The target was a DUF4136 domain-containing protein from Myxococcota.

Target sequence: MFAHRYVHRFVLLTALCSLVAGCDRPDERLSSPEATIATLFRAYGVEDLSEAEAQRMLREQRRFELVDRPSMLETFADFRVDEQEGMLGFVFGRLVARKSSLVIERTKDRAEVRAEGEEGSHPIVLIRDGAEWRFSLRQSVPPEIQRRLFEVHRRALALEQRAVNAQAR

Starting nanobody (numbered sequentially, not by an antibody scheme): EVQLVESGGGLVQAGGSLRLSCVASGIISDIDVMAWYRQPPGNERDWVATIWRHLTSSADSVKGRFTVSRDNAKNTLYLQMNSLEPEDTATYYCWDGYSEIWGQGTLVTVSS

Predicted structure:
Amino acid sequence: MFAHRYVHRFVLLTALCSLVAGCDRPDERLSSPEATIATLFRAYGVEDLSEAEAQRMLREQRRFELVDRPSMLETFADFRVDEQEGMLGFVFGRLVARKSSLVIERTKDRAEVRAEGEEGSHPIVLIRDGAEWRFSLRQSVPPEIQRRLFEVHRRALALEQRAVNAQAR
Amino acid sequence: EVQLVESGGGLVQAGGSLRLSCVASGIISDIDVMAWYRQPPGNERDWVATIWRHLTSSADSVKGRFTVSRDNAKNTLYLQMNSLEPEDTATYYCWDGYSEIWGQGTLVTVSS
């Protein structure tokens, strides 16, 4: 009896997936919150980097080189524009600084990532889409940080436009 | 552990200038947004200015008078305040967006 109900539910889920154009088998790189975090770390070449070394690089203001931008882009549900690079940096920096001490609290469709001992902090959030998990910048970056980053980018664009207009004589 | 220490506040006459400093540990040059806020006596904390990488922005009330800058070699954030007015009287706070930590504040009093 359970096997028939399980098979029926599995067939229903498979049928729903088959009705959506472009639906594929789950990408193993995105198949769990842990897998998606690991994929982001691989995209920066830091999967094998120790937490102590990562913290030293952050304190020394060393740039982490992005070595696989397509994979990085796939780990995010909502990274669309260059103005979001600051928010990407916030998410990556929070994760890499405590990479050995991350704690994941999850429900069926949402995961909250914090460092051990920081249960009151704003979480890094992953959301589930089908069988795959992706970071949400909007939910992972506190609103004040989003607002400040947005305002600096707007000012930069305005200054560039004035410089272009001044030169277009 | 991230720490922020503000300094440079004090009593100044209207029209004068002050430069505030904020020494921070753990500044992350590529991903860290930092800001100055101020809290006038009996009021809420208000945003003053933000810096991220080489980009800056400031509140309309201080635009043209206040300039935020950063010296990454010294892990220090600055707020240059010119043409000070009595309404600029407040406790000024440094804020680190990465750690979400506030400094203890430095008092600026602008007398008429």

All structures and outcomes here were computed, and none was confirmed by experiment.

## Variant 1: D30A, S58Y, Y98F

In the starting nanobody, D30 grazed target R63, S58 had no steady contact, and Y98 packed on target G93 and R94. The three mutations together were a predicted win for binding, and the variant became the parent.

A30 packed on target Q61, F98 kept the tyrosine's contacts, and Y58 made no steady contact. Binder T56 gained hydrogen bonds to target R155, while binder K63 no longer sat near that like charge. This more favorable setting for R155 may have helped, but no single mutation could be credited.

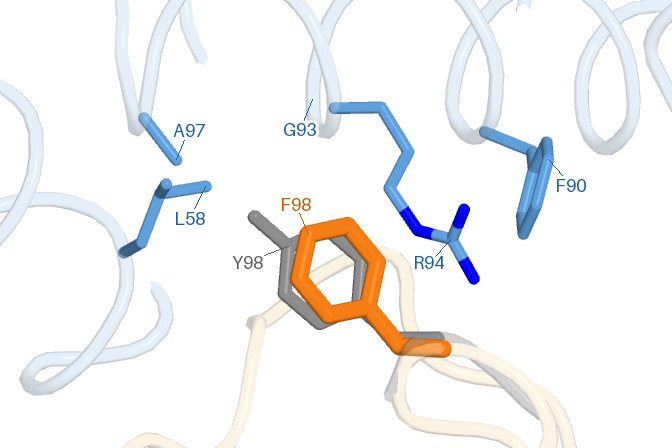
Y98F near target G93 and R94, with the old side chain gray, the new one orange and target residues blue. Here and below, any dashes link polar atoms that lie close in one sampled model; the text goes by what most predictions agree on, which may be fewer bonds.

## Variant 2: I31F

I31, in CDR1, packed on target G89. After I31F the modelled interface was plausibly more stable, and the mutation was kept.

F31 retained G89 and reached target F64 and F92. Glycine leaves room on a helix surface, and the larger ring probably filled that space while meeting its aromatic neighbors.

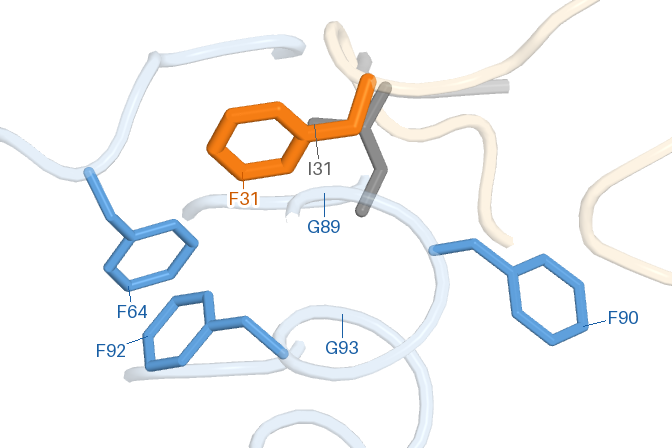
I31F among target F64, G89 and F92.

## Variant 3: A30D, W52Y, F98M

A30 only brushed target Q61 and R63. W52, in CDR2, packed on target E85, G86, L149, V152 and H153, and F98, in CDR3, on target G93 and R94. These mutations were predicted to make the binder stick more tightly, and all were carried forward.

The restored D30 had no steady contact, Y52 kept G86, L149 and H153, and M98 lay on target F90 and R94. Binder L55 shifted from target V152 to H153, and binder I27 from target Q55 to R59. A smaller ring and a flexible methionine may have let the loops settle better, though their effects were not separated.

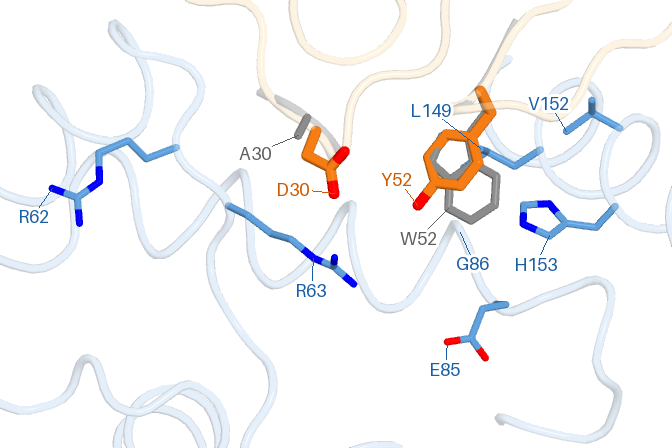
W52Y and A30D, with target R63, G86, L149 and H153.

## Variant 4: V33Y, T56L, G97D

V33 packed on target L149, T56 grazed target V152 and R155, and G97 grazed target F90 and I145. With these mutations, the binder fell far below the parent in the prediction and was dropped.

No reliable pose emerged. Tyrosine may have been too bulky for the valine's space, or aspartate may have put a charge against nonpolar residues.

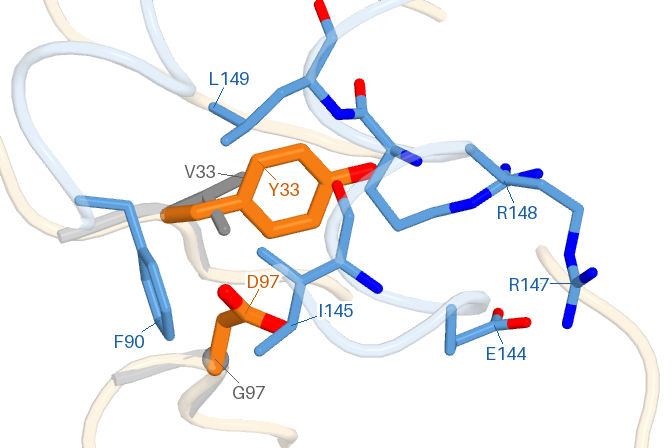
V33Y and G97D laid onto the parent's pose, near target F90, I145 and L149.

## Variant 5: F31E, S57W, Y58K

F31 packed on target F64, G89, F92 and G93, S57 rested on target V152, and Y58 brushed target R155. The set was a heavy predicted loss for binding.

The complex could not be modelled with confidence. A carboxylate would suit the aromatic patch poorly, although tryptophan's bulk or a lysine near R155 could also have contributed.

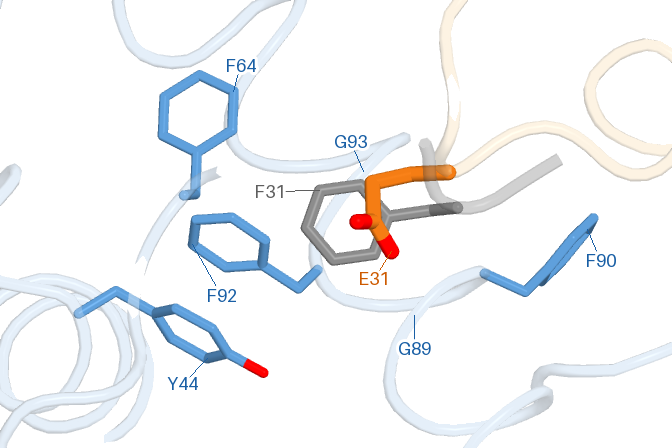
F31E among target F64, G89, F92 and G93.

## Variant 6: T56Y, W95R, G97L

W95, in CDR3, packed on target E144, I145 and R148, while T56 and G97 touched the target only lightly. The computed interface was probably far less stable afterward.

The binder's placement was uncertain. Arginine might have paired with E144, but it would also face R148 and give up the broad tryptophan ring. Crowding at 56 or 97 was another possibility.

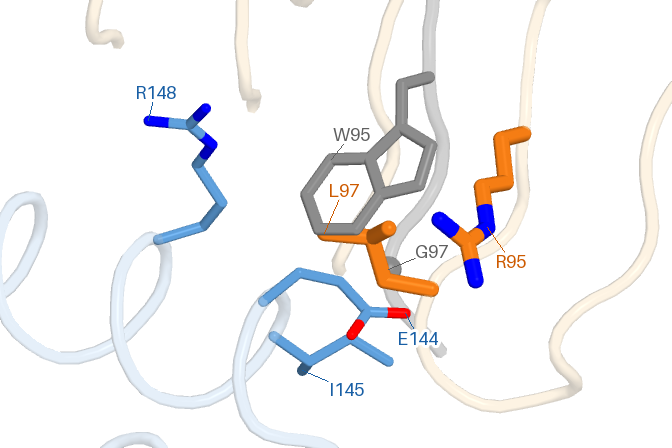
W95R and G97L beside target E144, I145 and R148.

## Variant 7: Y52G

Y52 lay against target G86, L149 and H153. Replacing it with glycine was predicted to loosen binding greatly.

No dependable pose remained. This lone mutation suggested that the ring, which bridged separate helical stretches of the target, was an anchor.

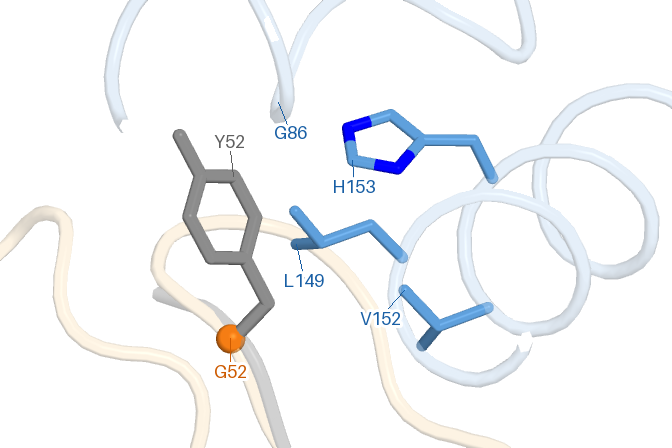
Y52G laid onto the parent's pose, facing target G86, L149 and H153.

## Variant 8: L55G

L55, in CDR2, packed on target H153 and A156. With L55G, the modelled binder badly underperformed the parent.

It had no convincing position on the target. Glycine likely removed useful nonpolar packing and may also have made the loop floppier.

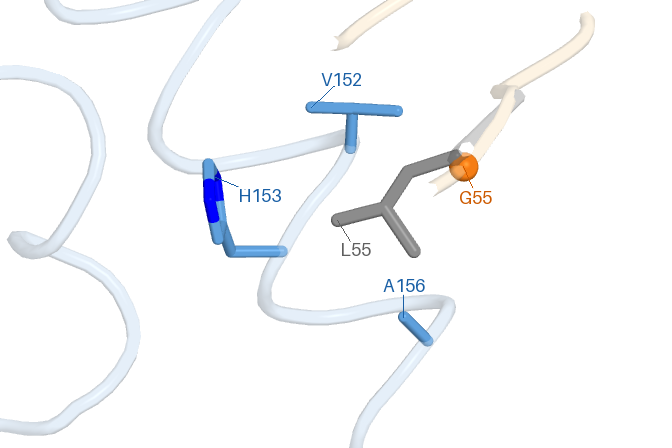
L55G laid onto the parent's pose, near target H153 and A156.

## Variant 9: S29T, F31D, M98Y

S29 grazed target L58, F31 filled the patch around target F64 and F92, and M98 packed on target F90 and R94. In predicted binding, this combination lost by a wide margin.

T29 packed on L58, and Y98 packed on target G93 and R94 and hydrogen-bonded to the G93 backbone. D31, however, merely brushed target R63, and binder N72 lost its backbone hydrogen bond to target Q61. The vacated aromatic patch probably outweighed the gains, though F31D was not tested alone.

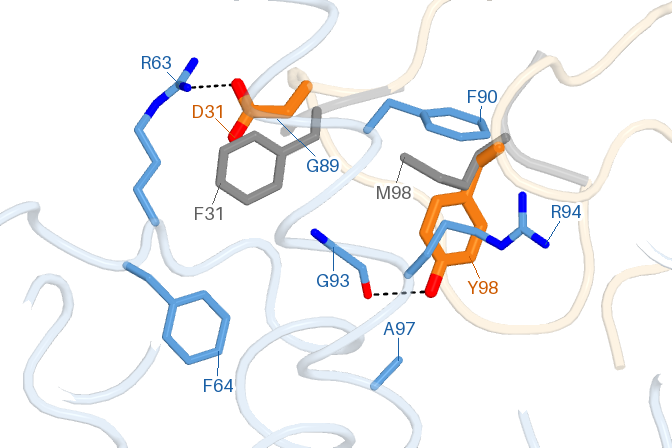
M98Y and F31D, with target R63, F64, G93 and R94.

## Variant 10: I27Y, S29P, S57A

I27, in CDR1, packed on target L58 and R59, S29 grazed L58, and S57 rested on target V152. The resulting interface was computed to be much less stable.

Y27 kept the same partners, P29 brushed target Q61, and A57 added target E151. The unchanged F31 moved off target F64 and F92 toward L58, and binder N72 lost its bond to Q61. Proline or the larger tyrosine may have reshaped CDR1 and displaced F31.

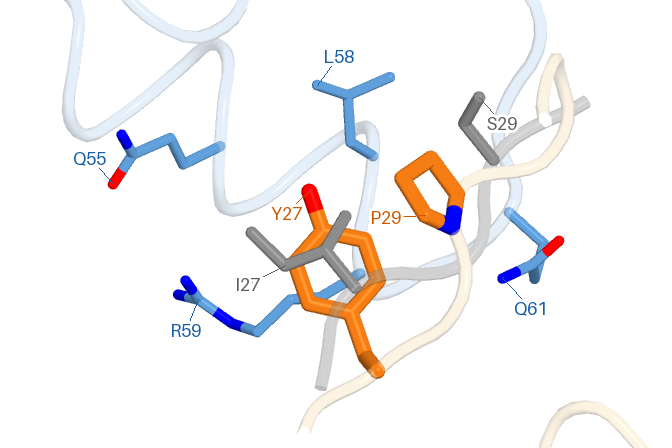
I27Y and S29P beside target L58, R59 and Q61.

## Variant 11: F31L, Y52E, G97M

F31 and Y52 covered the surface around target G89 and G86, respectively, and G97 grazed target F90 and I145. The mutated binder was expected to hold on far less tightly.

No trustworthy pose was found. Losing both rings was a likely cause, with methionine possibly crowding position 97.

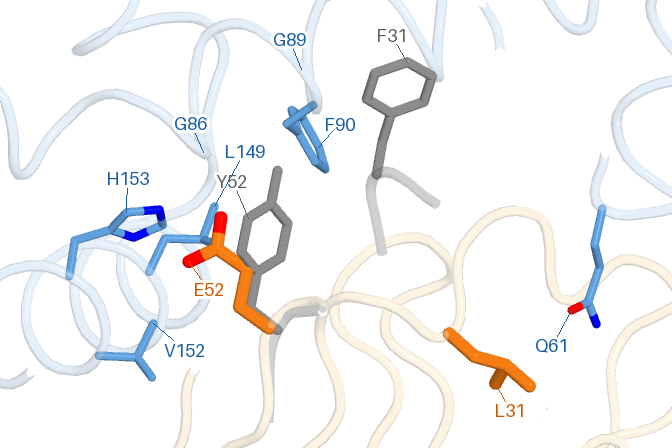
F31L and Y52E laid onto the parent's pose, near target G86, G89 and L149.

## Variant 12: Y52D, L55V, G97R

Y52 and L55 flanked target H153, and G97 sat near target F90 and I145. This variant trailed far behind the parent in the prediction.

Its pose was unresolved. Shortening both CDR2 side chains probably removed packing, and both new charges would have faced partly nonpolar surroundings.

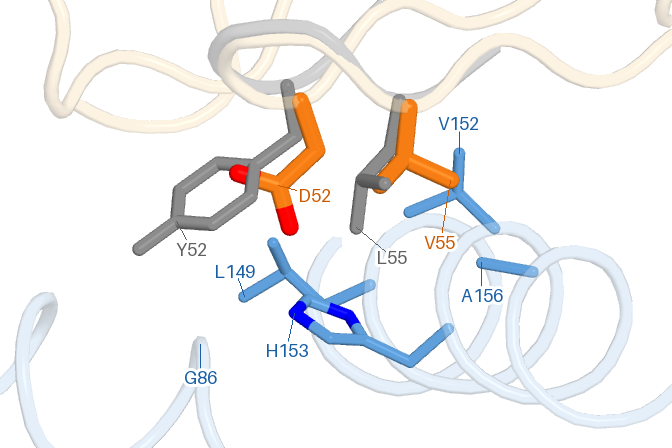
Y52D and L55V laid onto the parent's pose, near target L149, H153 and A156.

## Variant 13: F31L, T56Y, E100D

F31 occupied the aromatic patch, T56 brushed target V152 and R155, and E100, in CDR3, packed on target P142 and I145. Together the mutations were a large predicted setback for binding.

Without a reliable pose, the cause was unclear. Leucine lacks the flat ring, aspartate has less reach than glutamate, and tyrosine adds bulk.

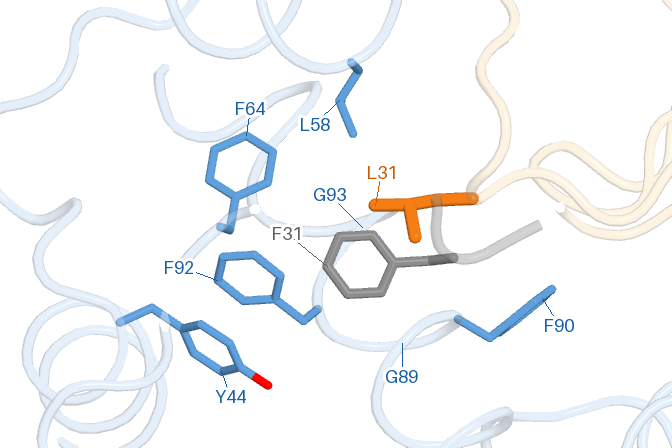
F31L among target F64, G89 and F92.

## Variant 14: E100I

E100 lay against target P142 and I145. After E100I, the modelled interface looked far less stable.

I100 kept P142 but traded I145 for target H122. Binder W95 lost target R148, binder I27 lost target L58, and the bond from binder N72 to target Q61 disappeared. Such scattered changes suggested that the branched, uncharged side chain had shifted the whole binder.

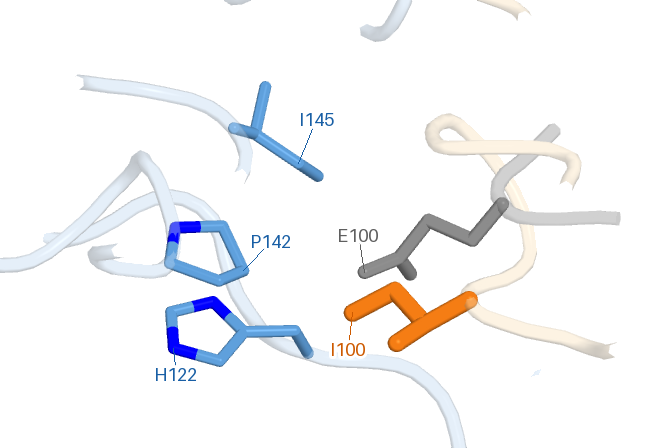
E100I near target H122, P142 and I145.

## Variant 15: Y52Q

Y52 packed on target G86, L149 and H153. With glutamine there, the binder was predicted to stick much less tightly.

Q52 still packed on G86 and L149, and it hydrogen-bonded to H153 and the G86 backbone. The contacts alone did not explain the drop. Possibly a broad, rigid ring was worth more here than bonds that compete with water.

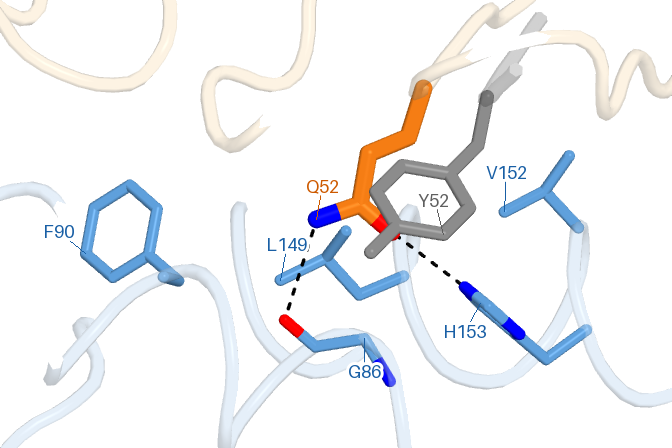
Y52Q between target G86, L149 and H153.

## Variant 16: F31Y, T50Q, L55F

F31 packed on target F64, G89, F92 and G93, T50 on target R148 and V152, and L55 on target H153 and A156. With all three replaced, the binder fared far worse than the parent in the prediction.

No well-defined complex resulted. Each replacement was larger and could have crowded a close fit, and the tyrosine hydroxyl may have lacked a partner.

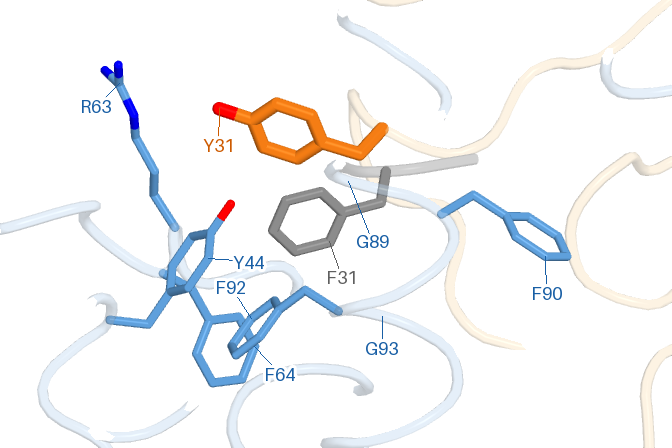
F31Y laid onto the parent's pose, among target F64, G89 and F92.

## Final design and the target's preferences

The best design was variant 3, which differed from the start by I31F, W52Y, S58Y and Y98M. Its predicted binding was far better than the start's, and its interface was modelled with confidence.

Final sequence: EVQLVESGGGLVQAGGSLRLSCVASGIISDFDVMAWYRQPPGNERDWVATIYRHLTSYADSVKGRFTVSRDNAKNTLYLQMNSLEPEDTATYYCWDGMSEIWGQGTLVTVSS

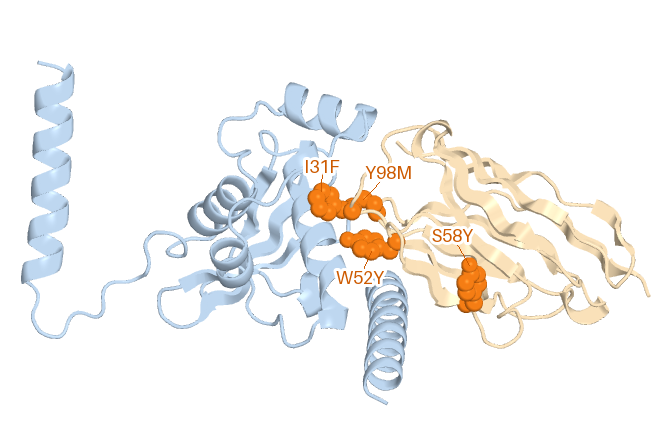
The final complex, with the target pale blue, the binder pale orange and side chains that differ from the start as orange spheres.

The predictions favored nonpolar packing on the target's helices. Single mutations supported phenylalanine at binder position 31 against target F64, G89 and F92, an aromatic ring at 52 against target G86, L149 and H153, leucine over glycine at 55, and glutamate over isoleucine at 100.

With less direct evidence, they favored keeping binder W95 on target E144, I145 and R148, a compact V33 on target L149, and M98 on target F90 and R94. In the framework, Y37 hydrogen-bonded to target E144, and N72 and N75 to target Q61.

The predictions disfavored giving up the ring at 52, even for new hydrogen bonds. Charges at 31, reshaping CDR1 and replacing G97 also looked best avoided, although these were tested only in combinations.